Fitting a minibinder to a bacterial phasin domain

A helical surface that mixes greasy side chains with polar and charged ones poses an awkward problem: a partner must cover the hydrocarbon without stranding polar groups away from water. Our target, a bacterial phasin domain-containing protein, offers such a surface to a 94-residue helical minibinder. All structures and binding effects here are predictions and may be mistaken.

Target sequence: MLQLEMIKQMIEFNRTAFDNTFKAMSMVQDQTEEMLLAYMEKAPWMPSEGKKVLKEWLDKCKKARDEYKKIVNDGFKKMEDIFSKSEKEAKKSAEAKSK

Starting binder: SASRATEGLRALLASFLVQYFLLKIILKRLEEEDEDEDEDEDEEEREERRQMEALIRQLLPRLRSNIAFMSFATGEPPSLEEEDDFVARFVAAA

A model of the two together, with the target as the first chain:
């Protein structure tokens, strides 16, 4: 059915768009973290306590990022499960009515 | 939960803001090092500095895009107090 196929494609498009956007943002964050840590290794003006504070903060942000990704992906999985159940029920009705 | 998702979004936005400002500071210092070239510095060290400057110049606009996207997605700007706390702790540790 065209309506069910359009909804399925819309869910897949949004999941793909999120995955691509989040991957791009994460790559920028990771590359930035590598650059910051590499600079810190060579910066004599930054004492070890400052390096520790920065590393702790970067780790906290990375954990928050991973948690957010998990929450969104779980949401897409729930939508896919609900849609799959509805599609099976629609197919059962169509088969029951056809001769 | 919804509360955890909101905290995650704010932390991510704050991360991009801090990264953006730190990279601007680092870029300024690297550009100052270019103006004050040392005779003891070899070609490999100069090339490494140029590569770092180029990467930072590519990252800054992408971080700005991430900040704009996250500000739109959250509907609320991040608290400046969290950024002020980080800066204060960083300065105190330095």
């Amino acid at each position: 059915m065209l309506q069910l196929e359009m909804i399925k494609q819309m869910i897949e498009f949004n999941r793909t768009a999120f995955d691509n956007t989040f991957k791009a943002m994460s790559m920028v964050q990771d590359q930035t973290e590598e650059m910051l840590l590499a600079y810190m290794e060579k910066a004599p003006w930054m004492p070890s306590e400052g390096k520790k504070v920065l590393k702790e903060w970067l780790d906290k942000c990375k954990k928050a990022r991973d948690e957010y990704k998990k929450i969104v992906n779980d949401g897409f999985k729930k939508m896919e499960d609900i849609f799959s159940k509805s599609e099976k029920e629609a197919k059962k009705s169509a088969e029951a009515k056809s001769k | 939960s919804a509360s955890r998702a909101t905290e995650g979004l704010r932390a991510l936005l704050a991360s991009f803001l801090v990264q953006y400002f730190l990279l601007k500071i680092i870029l300024k210092r690297l550009e100052e090092e270019d103006e004050d070239e040392d005779e003891d510095e070899d070609e490999e060290e100069r090339e490494e500095r140029r590569q770092m400057e180029a990467l930072i110049r590519q990252l800054l606009p992408r971080l700005r895009s991430n900040i704009a996207f996250m500000s739109f997605a959250t509907g609320e700007p991040p608290s400046l107090e969290e950024e002020d706390d980080f800066v204060a702790r960083f300065v105190a540790a330095a």

Each step makes replacements in the binder's parent sequence, the best design so far. At the outset, the model cannot place the binder on the target with confidence.

We begin with Leu30Gln/Arg89Tyr, in the binder's first and third helices, where neither residue has a reliable contact. Once the pair is introduced, the predicted interaction persists essentially unaltered. The placement stays uncertain, and the parent is kept.

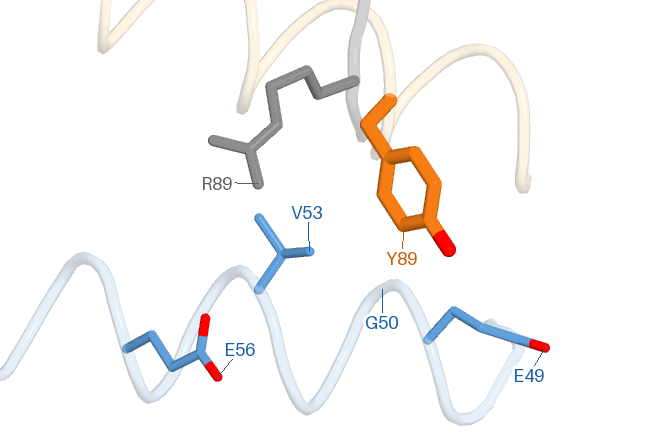
Arg89Tyr near target Glu49, Val53 and Glu56, with the old side chain gray, the new one orange and target residues blue. These views use one predicted model apiece and draw its polar contacts as dashes; the text counts only contacts that most of the models share.

Ala5Phe/Leu23Thr/Ile26Pro changes three first-helix residues, again without known partners. This variant is expected to bind more loosely and is dropped. No dependable pose emerges; proline may disrupt the helix, but its effect cannot be separated from the others.

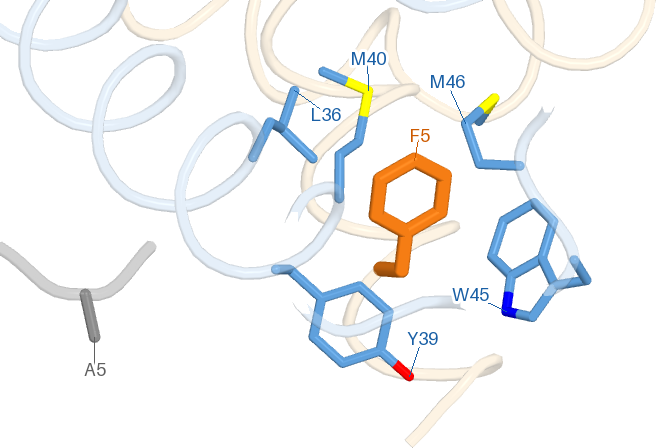
Ala5Phe near target Leu36, Tyr39 and Trp45, with the old binder laid onto the new pose.

Leu9Ala trims a first-helix leucine that has no assignable contact. Per the model, binding moves upward, and this becomes the parent sequence. The binder now has a credible pose, with Ala9 against target Tyr68. I infer that a methyl group lets the helix approach a ring that leucine would crowd.

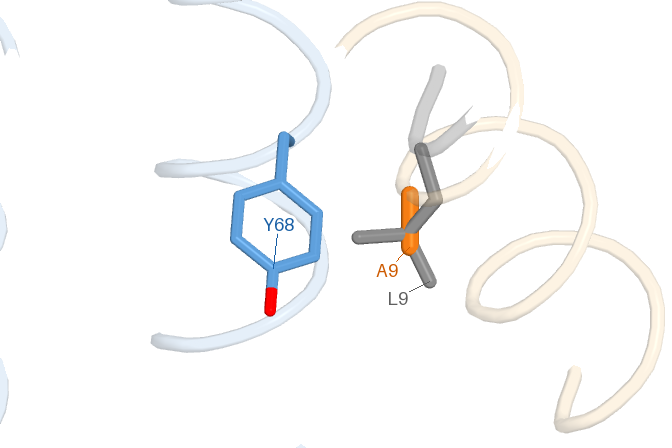
Leu9Ala beside target Tyr68.

Asn66Ile replaces a second-helix amide resting on target Met25. With isoleucine there, the predicted interaction weakens, so Asn66 stays. The pose becomes unreliable, suggesting that a methionine neighbor does not guarantee room for a branched hydrocarbon.

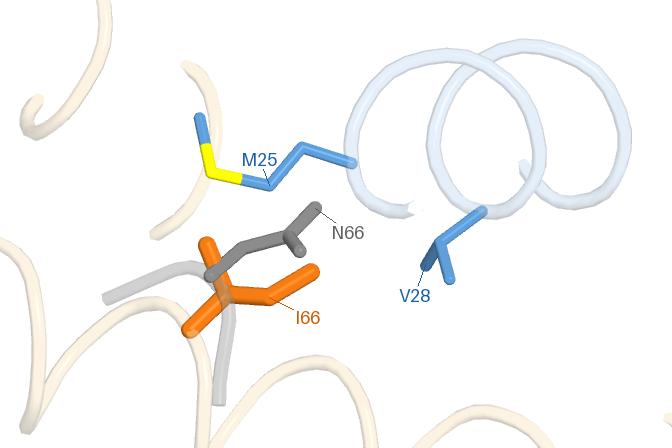
Asn66Ile beside target Met25 and Val28.

Ser15Leu/Arg29Ile alters first-helix residues that touch target Cys61 and Trp45, respectively. The variant is predicted to bind far more loosely and is discarded. It has no trustworthy placement. Crowding near the cysteine or loss of arginine's reach and charge could each be responsible.

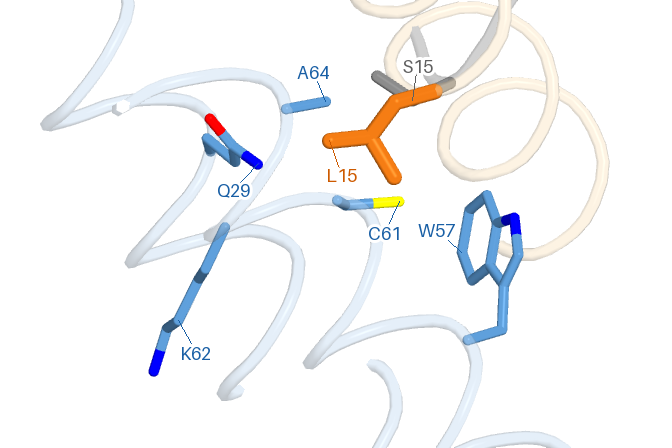
Ser15Leu near target Gln29, Trp57 and Cys61, with the variant laid onto the earlier design's pose.

Ile26Val shortens a first-helix side chain lying against target Tyr39. Computed binding moves neither up nor down to speak of, and the parent stands. Valine still reaches the tyrosine, so the extra carbon appears dispensable.

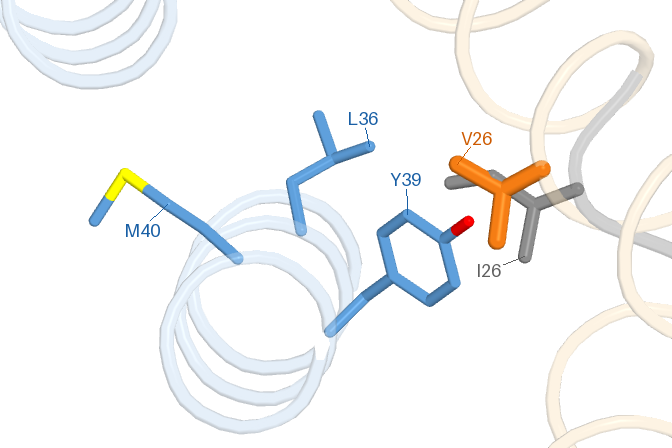
Ile26Val beside target Leu36, Tyr39 and Met40.

Asn66Leu returns to the asparagine against target Met25. Once leucine is in, the modelled interaction weakens, and we keep the parent. Again the pose is uncertain. Leucine resembles asparagine in shape, so the missing polar amide may matter more than branching.

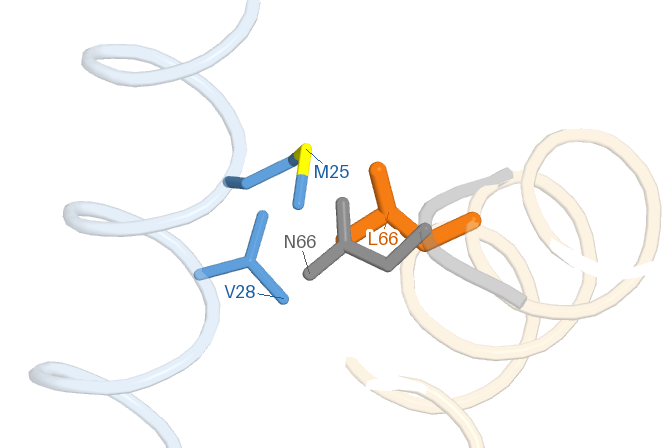
Asn66Leu beside target Met25 and Val28.

In Gly8Ala/Ile25Trp, the glycine only grazes target Tyr68 and Ile71, while the isoleucine has no lasting partner. This pair is predicted to bind more tightly, and both replacements are carried forward. Ala8 settles on target Tyr68 and Trp25 on target Trp45. Binder Arg29 gains a hydrogen bond to target Tyr39, while binder Asn66 gains one to the backbone of target Met25 and also touches target Val28. Added packing and alanine's preference for helices could both contribute.

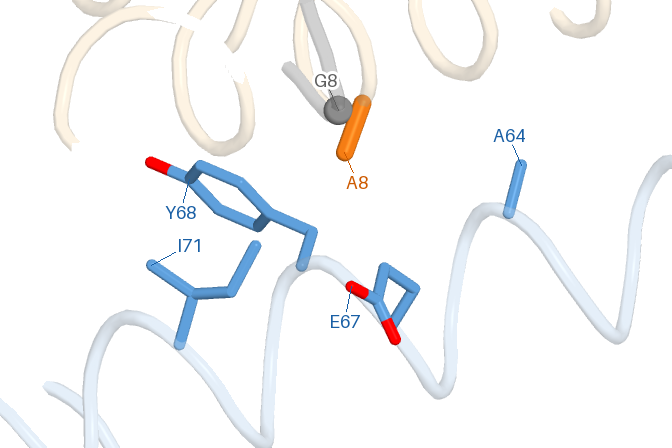
Gly8Ala near target Ala64, Glu67, Tyr68 and Ile71.

Asn66Glu/Ala93Val changes that hydrogen-bonding asparagine and a third-helix alanine touching target Glu49. In the model, binding moves downward, and neither is kept. Glu66 retains the packing but trades the backbone bond for one to target Gln29. Val93 has no stable contact, and binder Met70 leaves target Met25, despite new contacts from binder Leu12 and Gln19. Like isoleucine and leucine, charged glutamate cannot donate a side-chain hydrogen bond, a plausible common cause, although Val93 may share the blame.

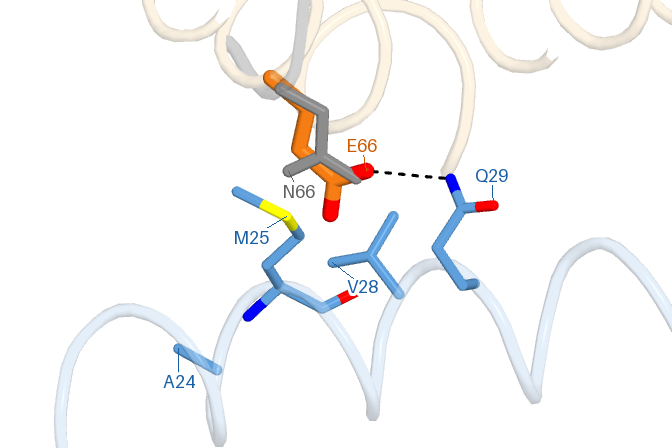
Asn66Glu near target Met25, Val28 and Gln29.

Leu22Val shortens the first-helix leucine that meets target Leu36. With this replacement the predicted interaction weakens, so leucine stays. Val22 still touches target Leu36, but binder Asn66 and Ala93 each lose a contact while Ala94 gains one. Perhaps valine fills the space less well; the contacts do not settle it.

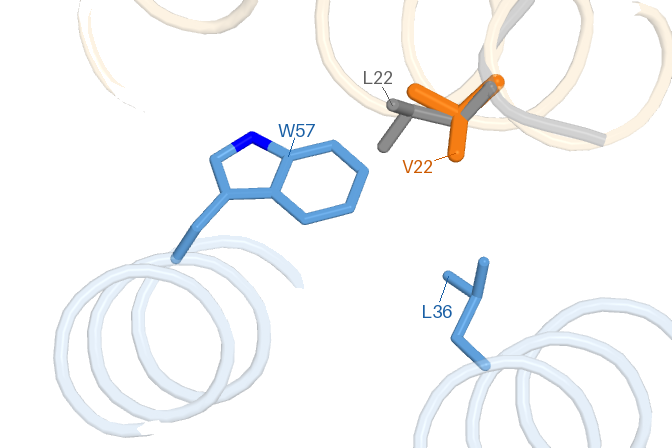
Leu22Val beside target Leu36 and Trp57.

Gln19Ser/Met70Val shrinks two residues: the glutamine lies on target Thr32 and Trp57, the methionine on target Met25 and Tyr68. The variant is expected to bind more loosely and is set aside. Ser19 merely brushes target Thr32 and Leu36, and Val70 hardly reaches target Met25. Both seem too short.

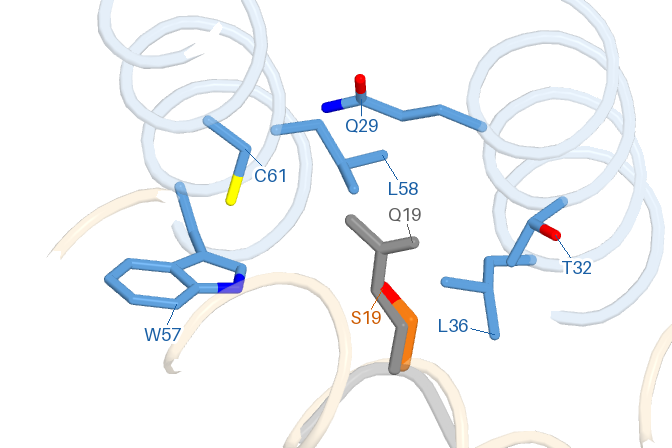
Gln19Ser near target Gln29, Thr32, Leu36 and Trp57.

Leu22His/Phe86His affects the leucine on target Leu36 and a third-helix ring against target Val53, Leu54 and Trp57. Modelled binding moves sharply downward, and the parent remains. The pose is no longer credible. Polar imidazoles probably suit these greasy surroundings poorly, though either could dominate.

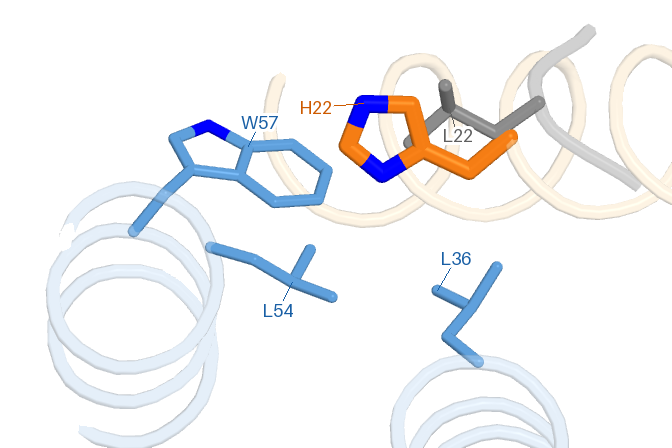
Leu22His near target Leu36, Leu54 and Trp57, with the variant laid onto the earlier design's pose.

Phe86Tyr/Phe90Gln changes that same ring and a neighbor lying on target Met40 and Met46. After both replacements, the predicted interaction is about the same, and the parent is retained. Neither new residue holds a contact, and binder Ala93 and Ala94 also let go, while binder Leu22 picks up target Trp57. The third helix thus seems to contribute little, which points suspicion at His22 in the previous step.

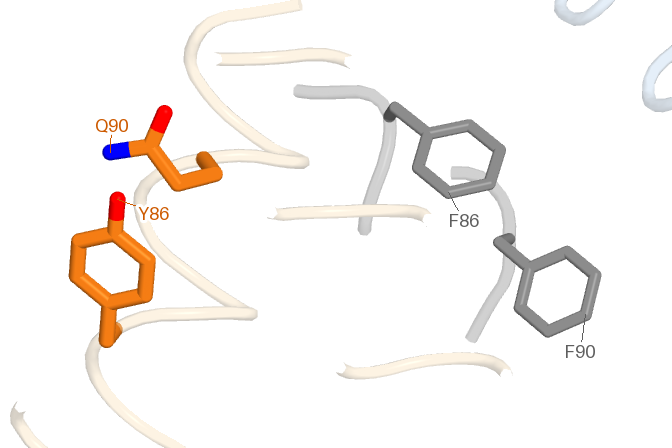
Phe86Tyr/Phe90Gln, with the old binder laid onto the new pose and no target residue near enough to draw.

In Leu12Gln/Arg89Lys, the leucine rests on target Arg65 and Tyr68; the arginine touches target Val53 and forms a salt bridge with target Glu56. This variant is predicted to bind more loosely and is dropped. Gln12 hydrogen-bonds to target Gln29 and the backbone of target Arg65 but gives up the tyrosine, and Lys89 has no regular partner. The new bonds apparently do not repay the lost packing and salt bridge.

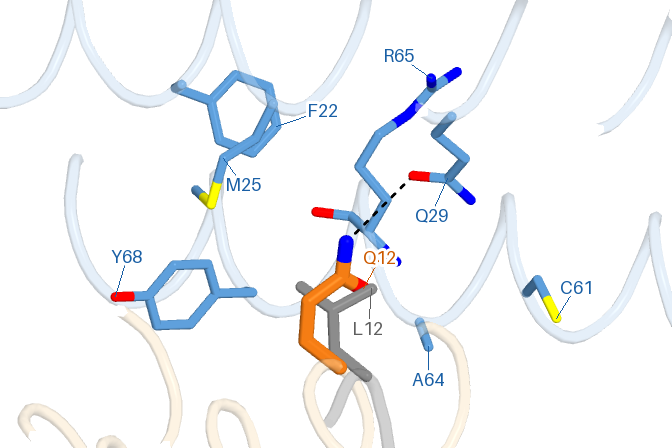
Leu12Gln near target Gln29, Arg65 and Tyr68.

Ala8Trp/Leu12Tyr/Ser15Val enlarges three residues along one face of the first helix, which touch target Tyr68, Arg65 and Tyr68, and Cys61, respectively. Per the model, binding moves upward, giving a new parent sequence. Trp8 covers target Ala64, Glu67 and Tyr68. Tyr12 lies against target Phe22, Arg65 and Tyr68 and hydrogen-bonds to target Gln29, so it offers both the packing of leucine and a bond that glutamine made. Val15 meets target Gln29 and Cys61, and binder Arg4 reaches target Ile71. The broader coverage, taken together, seems to outweigh some losses, including binder Asn66's backbone bond, which is evidently not essential here.

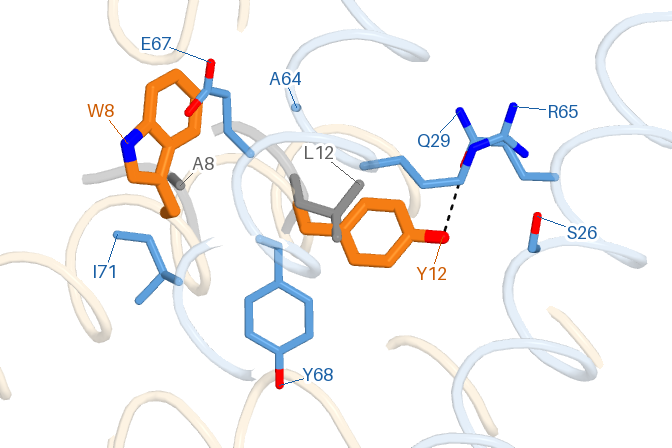
Leu12Tyr and Ala8Trp near target Gln29, Ala64, Arg65, Glu67 and Tyr68.

Ala5Arg/Ala73Glu lengthens alanines in the first and second helices that just skim target Ile71 and Tyr68, respectively. Once they are introduced, the predicted interaction strengthens, and both join the parent sequence. Arg5 lies across target Ile71 and Val72, and Glu73 hydrogen-bonds to target Tyr68. Arginine's hydrocarbon stem and glutamate's carboxylate probably both suit this edge of the site, though neither is tested alone.

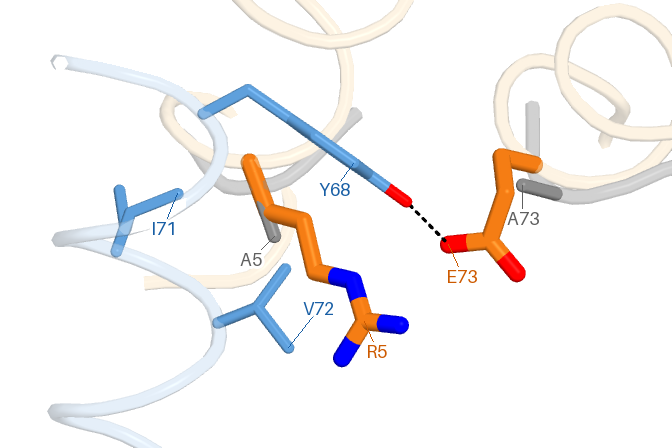
Ala5Arg and Ala73Glu beside target Tyr68, Ile71 and Val72.

In Val15Ala/Gln19Leu/Phe86Ala, the valine touches target Gln29 and Cys61, the glutamine touches target Gln29 and Thr32, and the phenylalanine by now has no consistent partner. The variant is expected to bind much like the parent, which stays. Ala15 keeps target Cys61, Leu19 keeps target Thr32, and Ala86 remains unengaged; binder Tyr12 exchanges target Phe22 for Ala64. These positions seem to allow some latitude, unless opposing effects cancel.

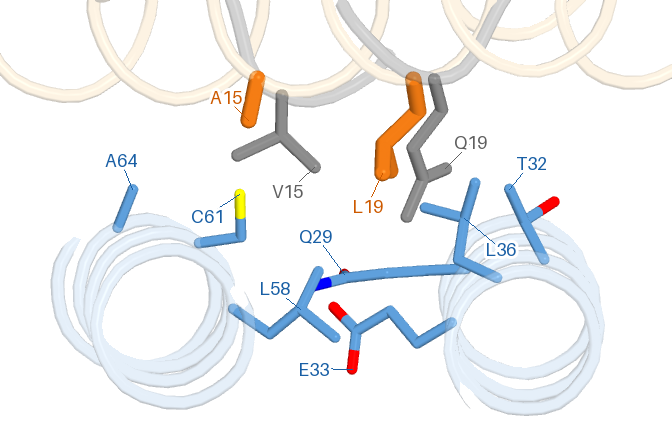
Gln19Leu and Val15Ala near target Gln29, Thr32 and Cys61.

The best design therefore carries Ala5Arg/Gly8Trp/Leu9Ala/Leu12Tyr/Ser15Val/Ile25Trp/Ala73Glu. It has a confidently modelled interface and is predicted to bind far better than the start.

Final binder: SASRRTEWARAYLAVFLVQYFLLKWILKRLEEEDEDEDEDEDEEEREERRQMEALIRQLLPRLRSNIAFMSFETGEPPSLEEEDDFVARFVAAA

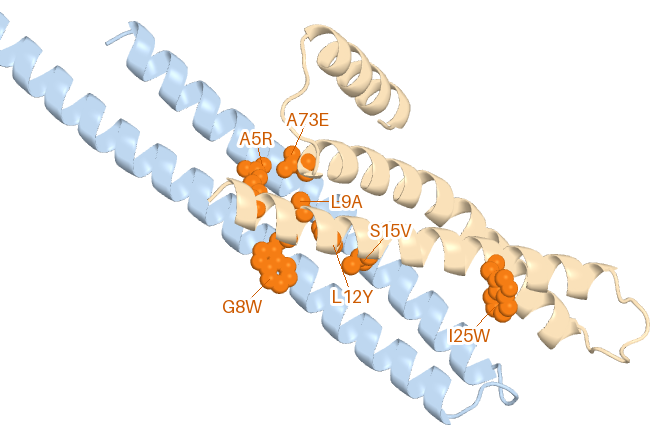
The whole final complex, with the target pale blue, the binder pale orange and side chains that differ from the start as orange spheres.

The predictions favor a binder that surrounds target Tyr68: small Ala9, aromatic Trp8 and Tyr12, long Met70, and Glu73 as a hydrogen-bond partner. Only Ala9's benefit is isolated. Binder Arg4 and Arg5 extend this patch over target Ile71 and Val72, while Tyr12 also bonds to target Gln29.

Further along, the model favors a compact residue at binder position 15, a longer one such as glutamine or leucine at 19, leucine at 22 against target Leu36, and isoleucine or valine at 26 against target Tyr39, to which binder Arg29 hydrogen-bonds. The second helix adds Asn66 at target Met25, along with untested hydrophobic packing on target Met35 and a salt bridge from binder Glu48 to target Lys42. The third helix ends up with no steady contact, and neither does Trp25.

The predictions argue against branched hydrocarbons at binder position 66 and valine at 22. Less certainly, since these come with other replacements, they disfavor glutamate at 66, histidine at 22, glutamine at 12, leucine at 15 with loss of Arg29, proline in the first helix, and shortening 19 and 70 together.